A binder for the DUF4252 domain-containing protein from Prevotellaceae has to reconcile several kinds of chemistry at one site. An exposed β-strand edge offers backbone hydrogen bonds, acidic and basic side chains lie along and around it, and a patch of aliphatic and aromatic residues sits alongside. Polar groups that give up water on binding need new partners, while nonpolar groups need a close fit.

Target sequence: MKRKVFIFIMWLAAVITAQAQSGLSVSLLFEGKIIPQERMIETRVKGKSLTKYQLSFFRSVRFDLMDVKDIRRIRNLVEQDQQHSINSQSQKNHSLETIMLQLPKENGKNRYLCYKRLNSEITVVYMEGSLSSLDNLKNILK

Starting binder, a 63-residue minibinder: QASLNPSGSLDLSFEGDEDDADTPIWVNPRFMSREELRELLAAKSASEAIEFLFRAAGLMPPQ

All structures and binding effects described here are computed, and none has been measured in a laboratory. The starting design lays its third strand along target residues E42 to R44, sets its first helix beside the target's K48 and S49, and covers the nonpolar patch with its third helix and the following loop.

## Trial 1: D19E

Binder D19, in the first helix, rests against the target's K48 and hydrogen-bonds to S49 through its backbone. Lengthening it to glutamate is predicted to be tolerated. E19 keeps the K48 contact but loses the hydrogen bond, and the conserved negative charge probably suits the lysine equally well. D19 stays.

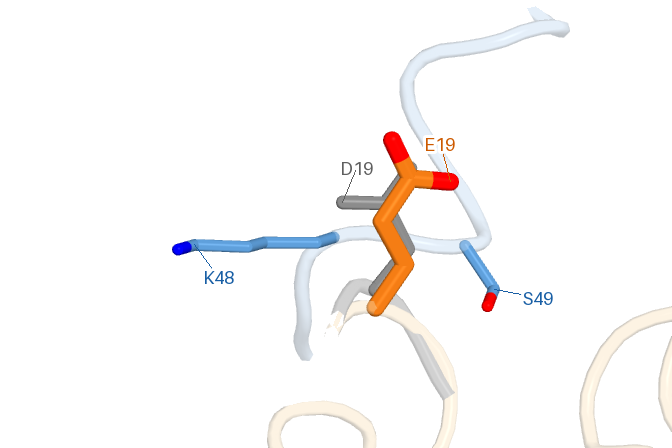
D19E beside target K48 and S49, with the old side chain in gray, the new one in orange and target residues in blue. In every panel, a dashed line is a polar contact in that particular model; the text follows the consensus of the predictions, so the two can differ.

## Trial 2: L53V

In the third helix, binder L53 lies against the target's T43. Valine makes a far poorer predicted binder and is dropped. V53 touches target T43 and F58, but binder D19 and D20 lose their hydrogen bonds to target S49. The shorter, β-branched residue is less suited to a helix and may shift how the whole binder sits.

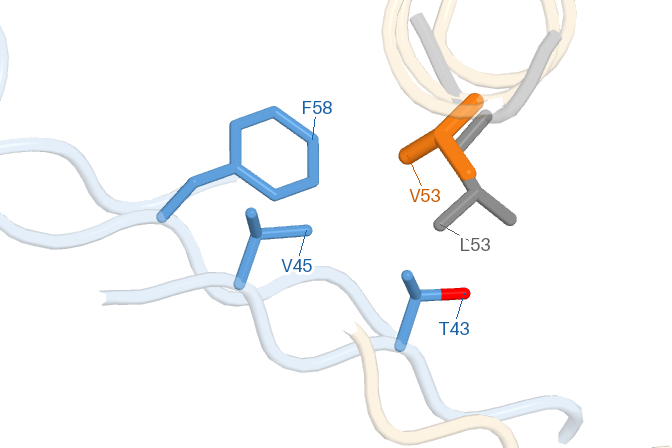
L53V with target T43, V45 and F58.

## Trial 3: G58L

Binder G58, in the loop after the third helix, only grazes the target's K116. With leucine here, predicted affinity falls sharply, so glycine stays. L58 reaches target C114, V125, M127 and L141, largely the surface binder L59 already uses, while the bonds from D19 and D20 to target S49 disappear. The loop may need glycine's conformational freedom more than extra nonpolar contact.

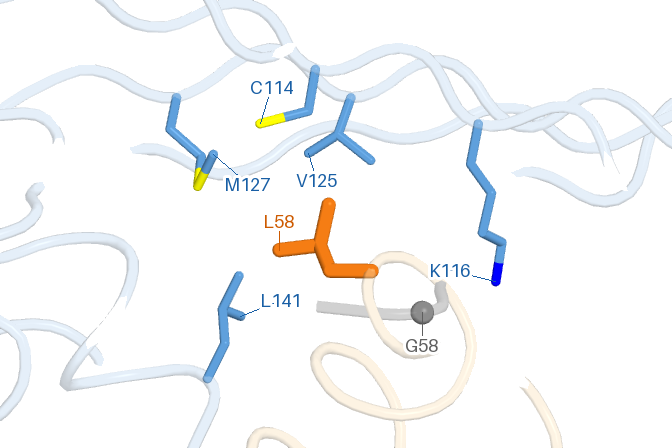
G58L with target C114, K116, V125, M127 and L141.

## Trial 4: F54I

From the third helix, binder F54 contacts the target's L50, Y53, F58 and L141. The isoleucine variant ranks lower and is set aside. I54 retains only Y53 and F58, and neighboring L59 loses target F58 and M127 while gaining V125. The broad ring seems to span this patch in a way the smaller side chain cannot.

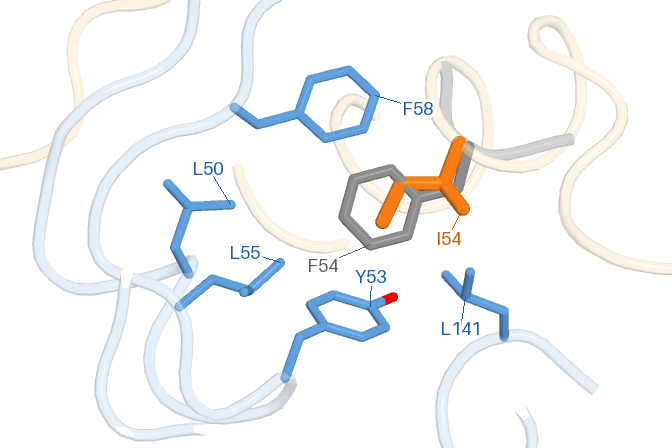
F54I with target L50, Y53, L55, F58 and L141.

## Trial 5: L59E

Binder loop residue L59 nestles among the target's F58, C114, M127 and L141. Glutamate is predicted to be damaging, and leucine remains. E59 merely brushes target K116 and L141, and binder F54 and M60 lose hold of target L50 and L141, respectively. A carboxylate is costly to strip of water, which probably keeps it out of this nonpolar hollow.

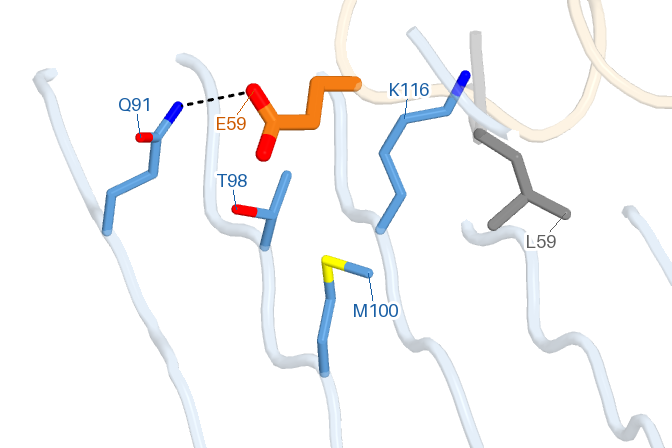
L59E, with the old binder laid onto the new pose, and target Q91, T98, M100 and K116.

## Trial 6: S47D

Binder S47, in the third helix, has only faint contact with the target's S49 and K52. The aspartate variant ranks far lower and is rejected. Its position on the target cannot be modelled reliably, so contacts offer no explanation. There may be too little room for a larger, charged group despite the nearby lysine.

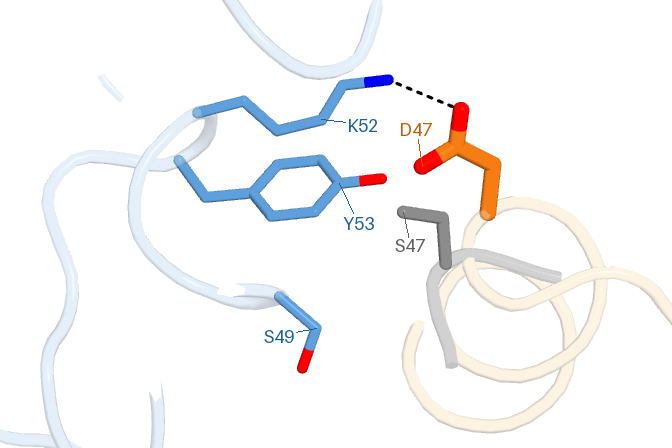
S47D with target S49, K52 and Y53.

## Trial 7: P24E

Binder P24, in the third strand, skims the target's R44, V45 and K46. With glutamate, the design is predicted to bind more tightly and becomes the running best. E24 lies against K46, pairs with its backbone and forms a salt bridge to its side chain. Removing proline supplies a backbone NH, which probably extends the strand pairing, although this edit cannot separate that effect from the added charge.

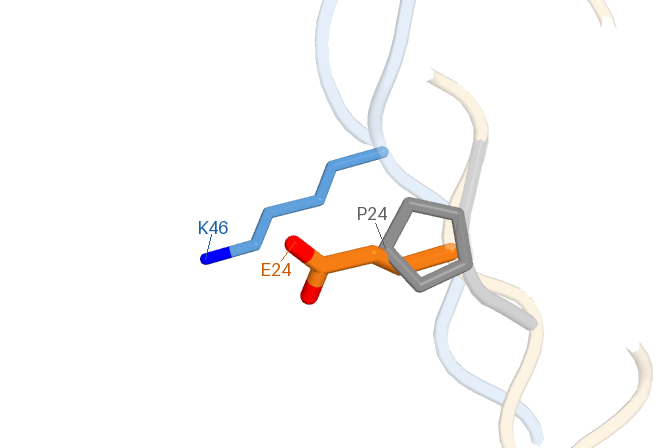
P24E with target K46.

## Trial 8: E51Q

In the third helix, binder E51 just reaches the target's Y53. Replacing it with neutral glutamine leaves predicted affinity about level, and the edit is not kept. Q51 is equally peripheral, suggesting that the charge matters little. Elsewhere, a hydrogen bond appears between binder S47 and target K52, and binder L59 slips off target V125.

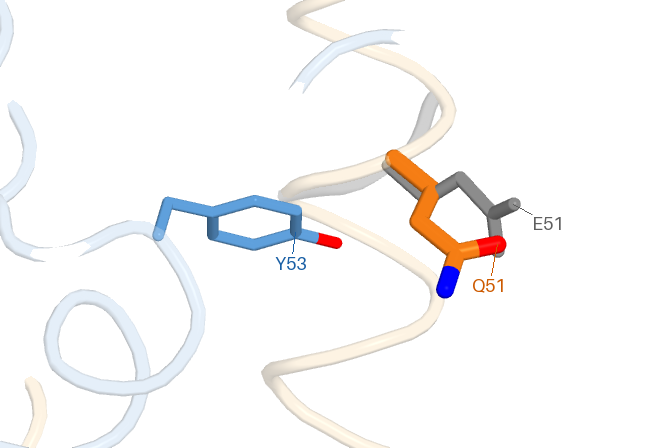
E51Q with target Y53.

## Trial 9: E36L

Binder E36, in the second helix, forms a salt bridge with the target's R62. The leucine variant is a poorer predicted binder than the running best, so E36 stays. L36 finds no lasting partner, and the hydrogen bond from binder N28's side chain to target E42 also goes. Losing the acid that complements R62 is the likely cause.

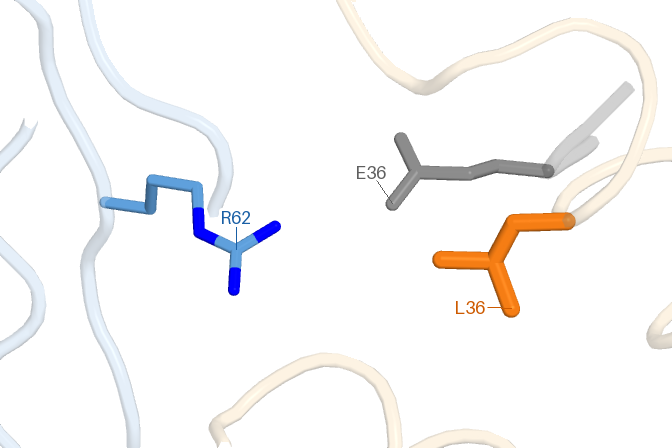
E36L with target R62.

## Trial 10: A56S

In the running best, binder A56 of the third helix makes glancing contact with the target's R62. Serine ranks about the same and is not adopted. S56 hydrogen-bonds to R62 through its backbone, as alanine does in the starting design, so the small hydroxyl appears to fit without adding much.

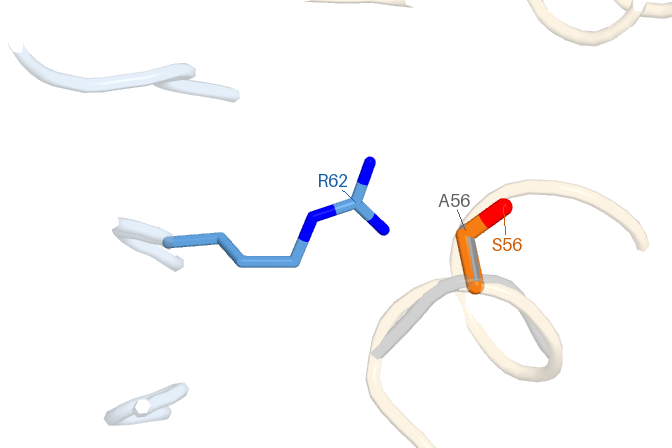
A56S, with the old binder laid onto the new pose, and target R62.

## Trial 11: D22E

Binder D22, in the first helix, leans on the target's K48 and hydrogen-bonds to its backbone. Predicted affinity hardly moves with glutamate, and D22 is retained. E22 makes a backbone hydrogen bond and a salt bridge with K48, while binder L59 loses target V125. With other binder acids already near this lysine, the new ion pair may be worth little.

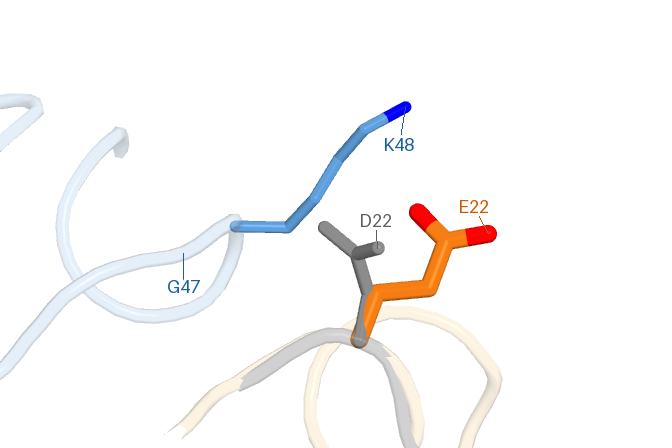
D22E with target G47 and K48.

## Trial 12: N28R

In the third strand, binder N28 hydrogen-bonds to the target's E42 through both backbone and side chain. Arginine is predicted to be advantageous and joins P24E in the running best. R28 preserves the backbone pairing, forms a salt bridge with E42 and reaches target Q37, though binder R30 loses contact with target E38. A long, positive side chain probably complements this acidic end of the strand better than a short amide.

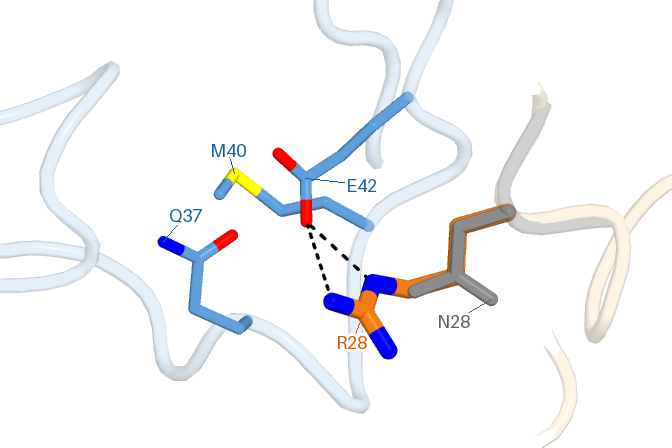
N28R with target Q37, M40 and E42.

## Trial 13: F31L

Binder F31, in the loop after the third strand, rests on the target's R39 and I41. The leucine variant ranks level with the running best and is not carried forward. L31 touches the same residues, suggesting that this contact does not require an aromatic ring.

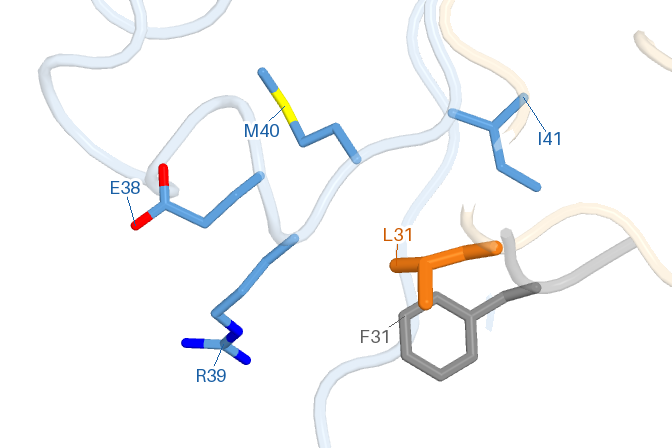
F31L with target E38, R39, M40 and I41.

## Trial 14: A56L

This edit places leucine at binder A56, which lightly touches the target's R62. The design is predicted to bind much more weakly, and alanine stays. No dependable binding arrangement emerges. Since serine is tolerated here, the likeliest problem is bulk, either against the target or within the binder.

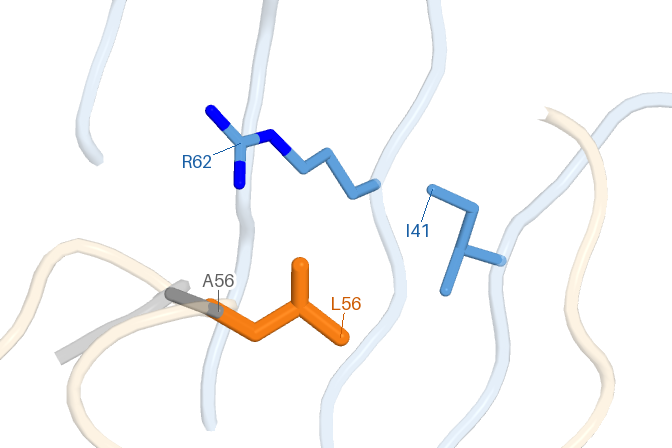
A56L with target I41 and R62.

## Trial 15: D19E

D19E returns in a binder now carrying P24E+N28R, where D19 still touches the target's K48 and bonds to S49 through its backbone. The ranking is again essentially unchanged, and D19 stays. E19 keeps both interactions this time, although binder T23 loses its bond to the K48 backbone. Either acid seems adequate.

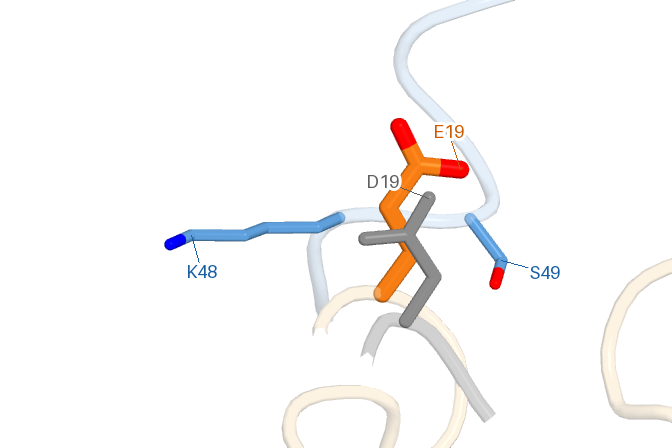
D19E with target K48 and S49.

## Trial 16: M60Y

Binder M60, in the C-terminal loop, lies against the target's L141. Tyrosine is predicted to be tolerated but does not displace the running best. Y60 keeps that contact, while binder R28 loses target Q37. The edge of the patch apparently has room for a ring without rewarding it.

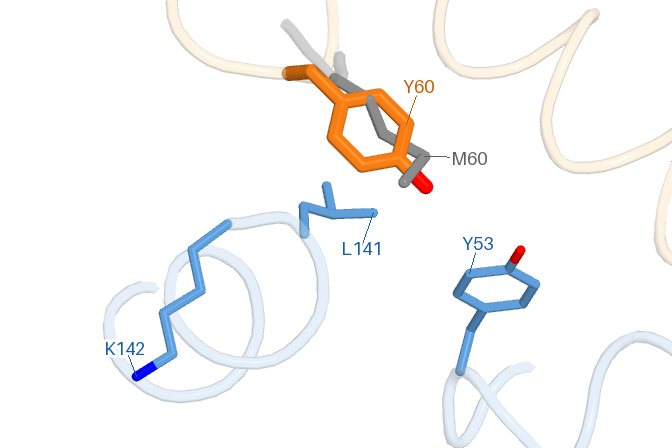
M60Y with target Y53, L141 and K142.

## Trial 17: F31Y

This edit adds a hydroxyl to binder F31, the ring against the target's R39 and I41. Predicted affinity holds steady, and phenylalanine remains. Y31 keeps the same neighbors and gains no hydrogen bond to the target. Together with the leucine result, this suggests that several large, mostly nonpolar side chains serve alike.

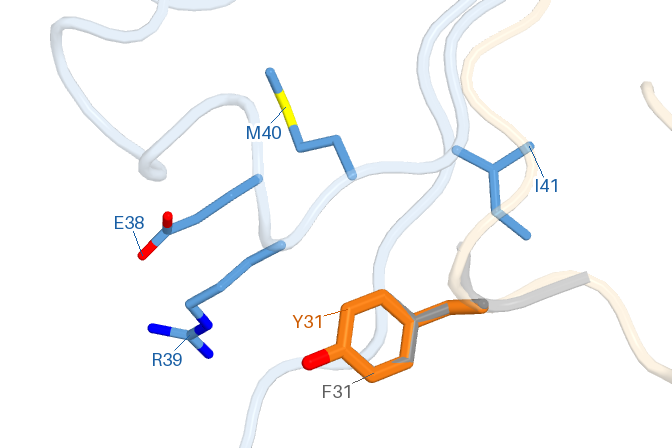
F31Y with target E38, R39, M40 and I41.

## Trial 18: M60L

Leucine replaces binder M60 next to the target's L141. The variant is neither a better nor a poorer predicted binder, so methionine stays. L60 touches L141 just as methionine and tyrosine do, implying little selection for shape.

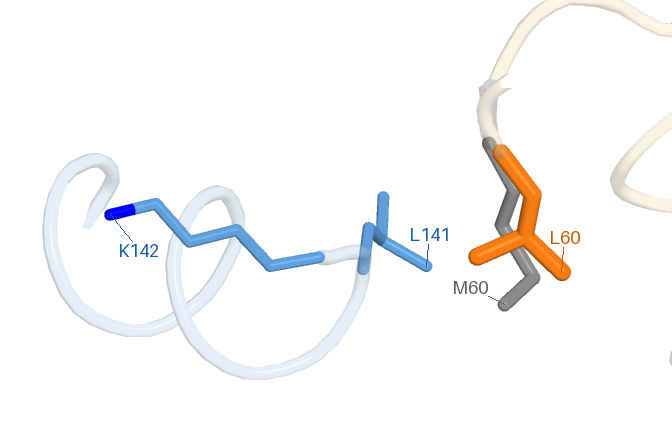
M60L with target L141 and K142.

## Trial 19: S3R

Binder S3, in the first strand, makes no persistent contact with the target. Arginine has no appreciable effect on the ranking and is not kept. R3 also stays clear of the target, so its charge presumably has nothing to pair with.

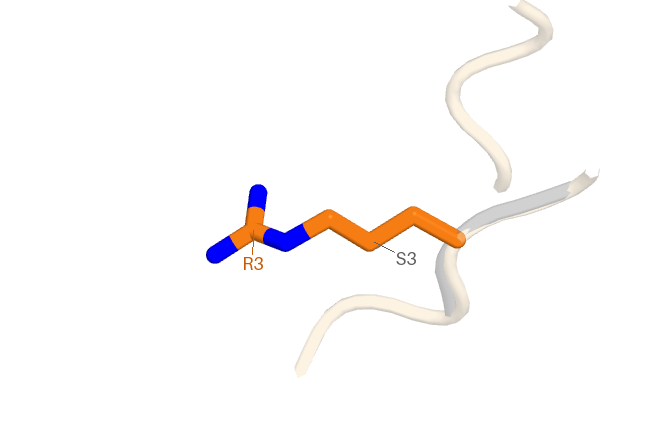
S3R, with no target residue close enough to be drawn.

## The resulting design and the site

The best design overall is P24E+N28R. It ranks higher than the starting binder, and its interface is modelled with confidence.

Final sequence: QASLNPSGSLDLSFEGDEDDADTEIWVRPRFMSREELRELLAAKSASEAIEFLFRAAGLMPPQ

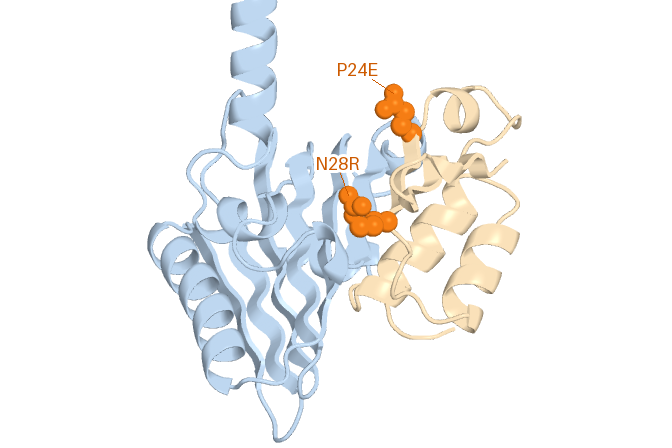
The whole final complex, with the target in pale blue, the binder in pale orange and the side chains that differ from the start as orange spheres.

The predictions favor a binder strand that pairs with the backbone of target E42, R44 and K46 and matches the charges at its ends: an acid at binder position 24 for K46, and arginine at 28 for E42. They also favor an acid at binder position 36 for target R62. The binder's acidic first helix and T23 engage target K48 and S49, where lengthening D19 or D22 brings no predicted gain.

On the nonpolar side, the predictions favor phenylalanine at binder position 54, leucine at 59 and leucine at 53, which together cover target T43, L50, Y53, F58, C114, M127 and L141. Binder I25, W26 and I50 also lie in the modelled interface but are untested. Positions 31 and 60 accept varied aliphatic or aromatic side chains, and the edits at 3 and 51 make little difference.

The predictions argue against smaller, β-branched residues at binder positions 53 and 54, and against an acid at 59. They also favor keeping S47, A56 and G58 small: although these residues hardly touch the target, aspartate at 47 and leucine at 56 or 58 each carry a large predicted penalty.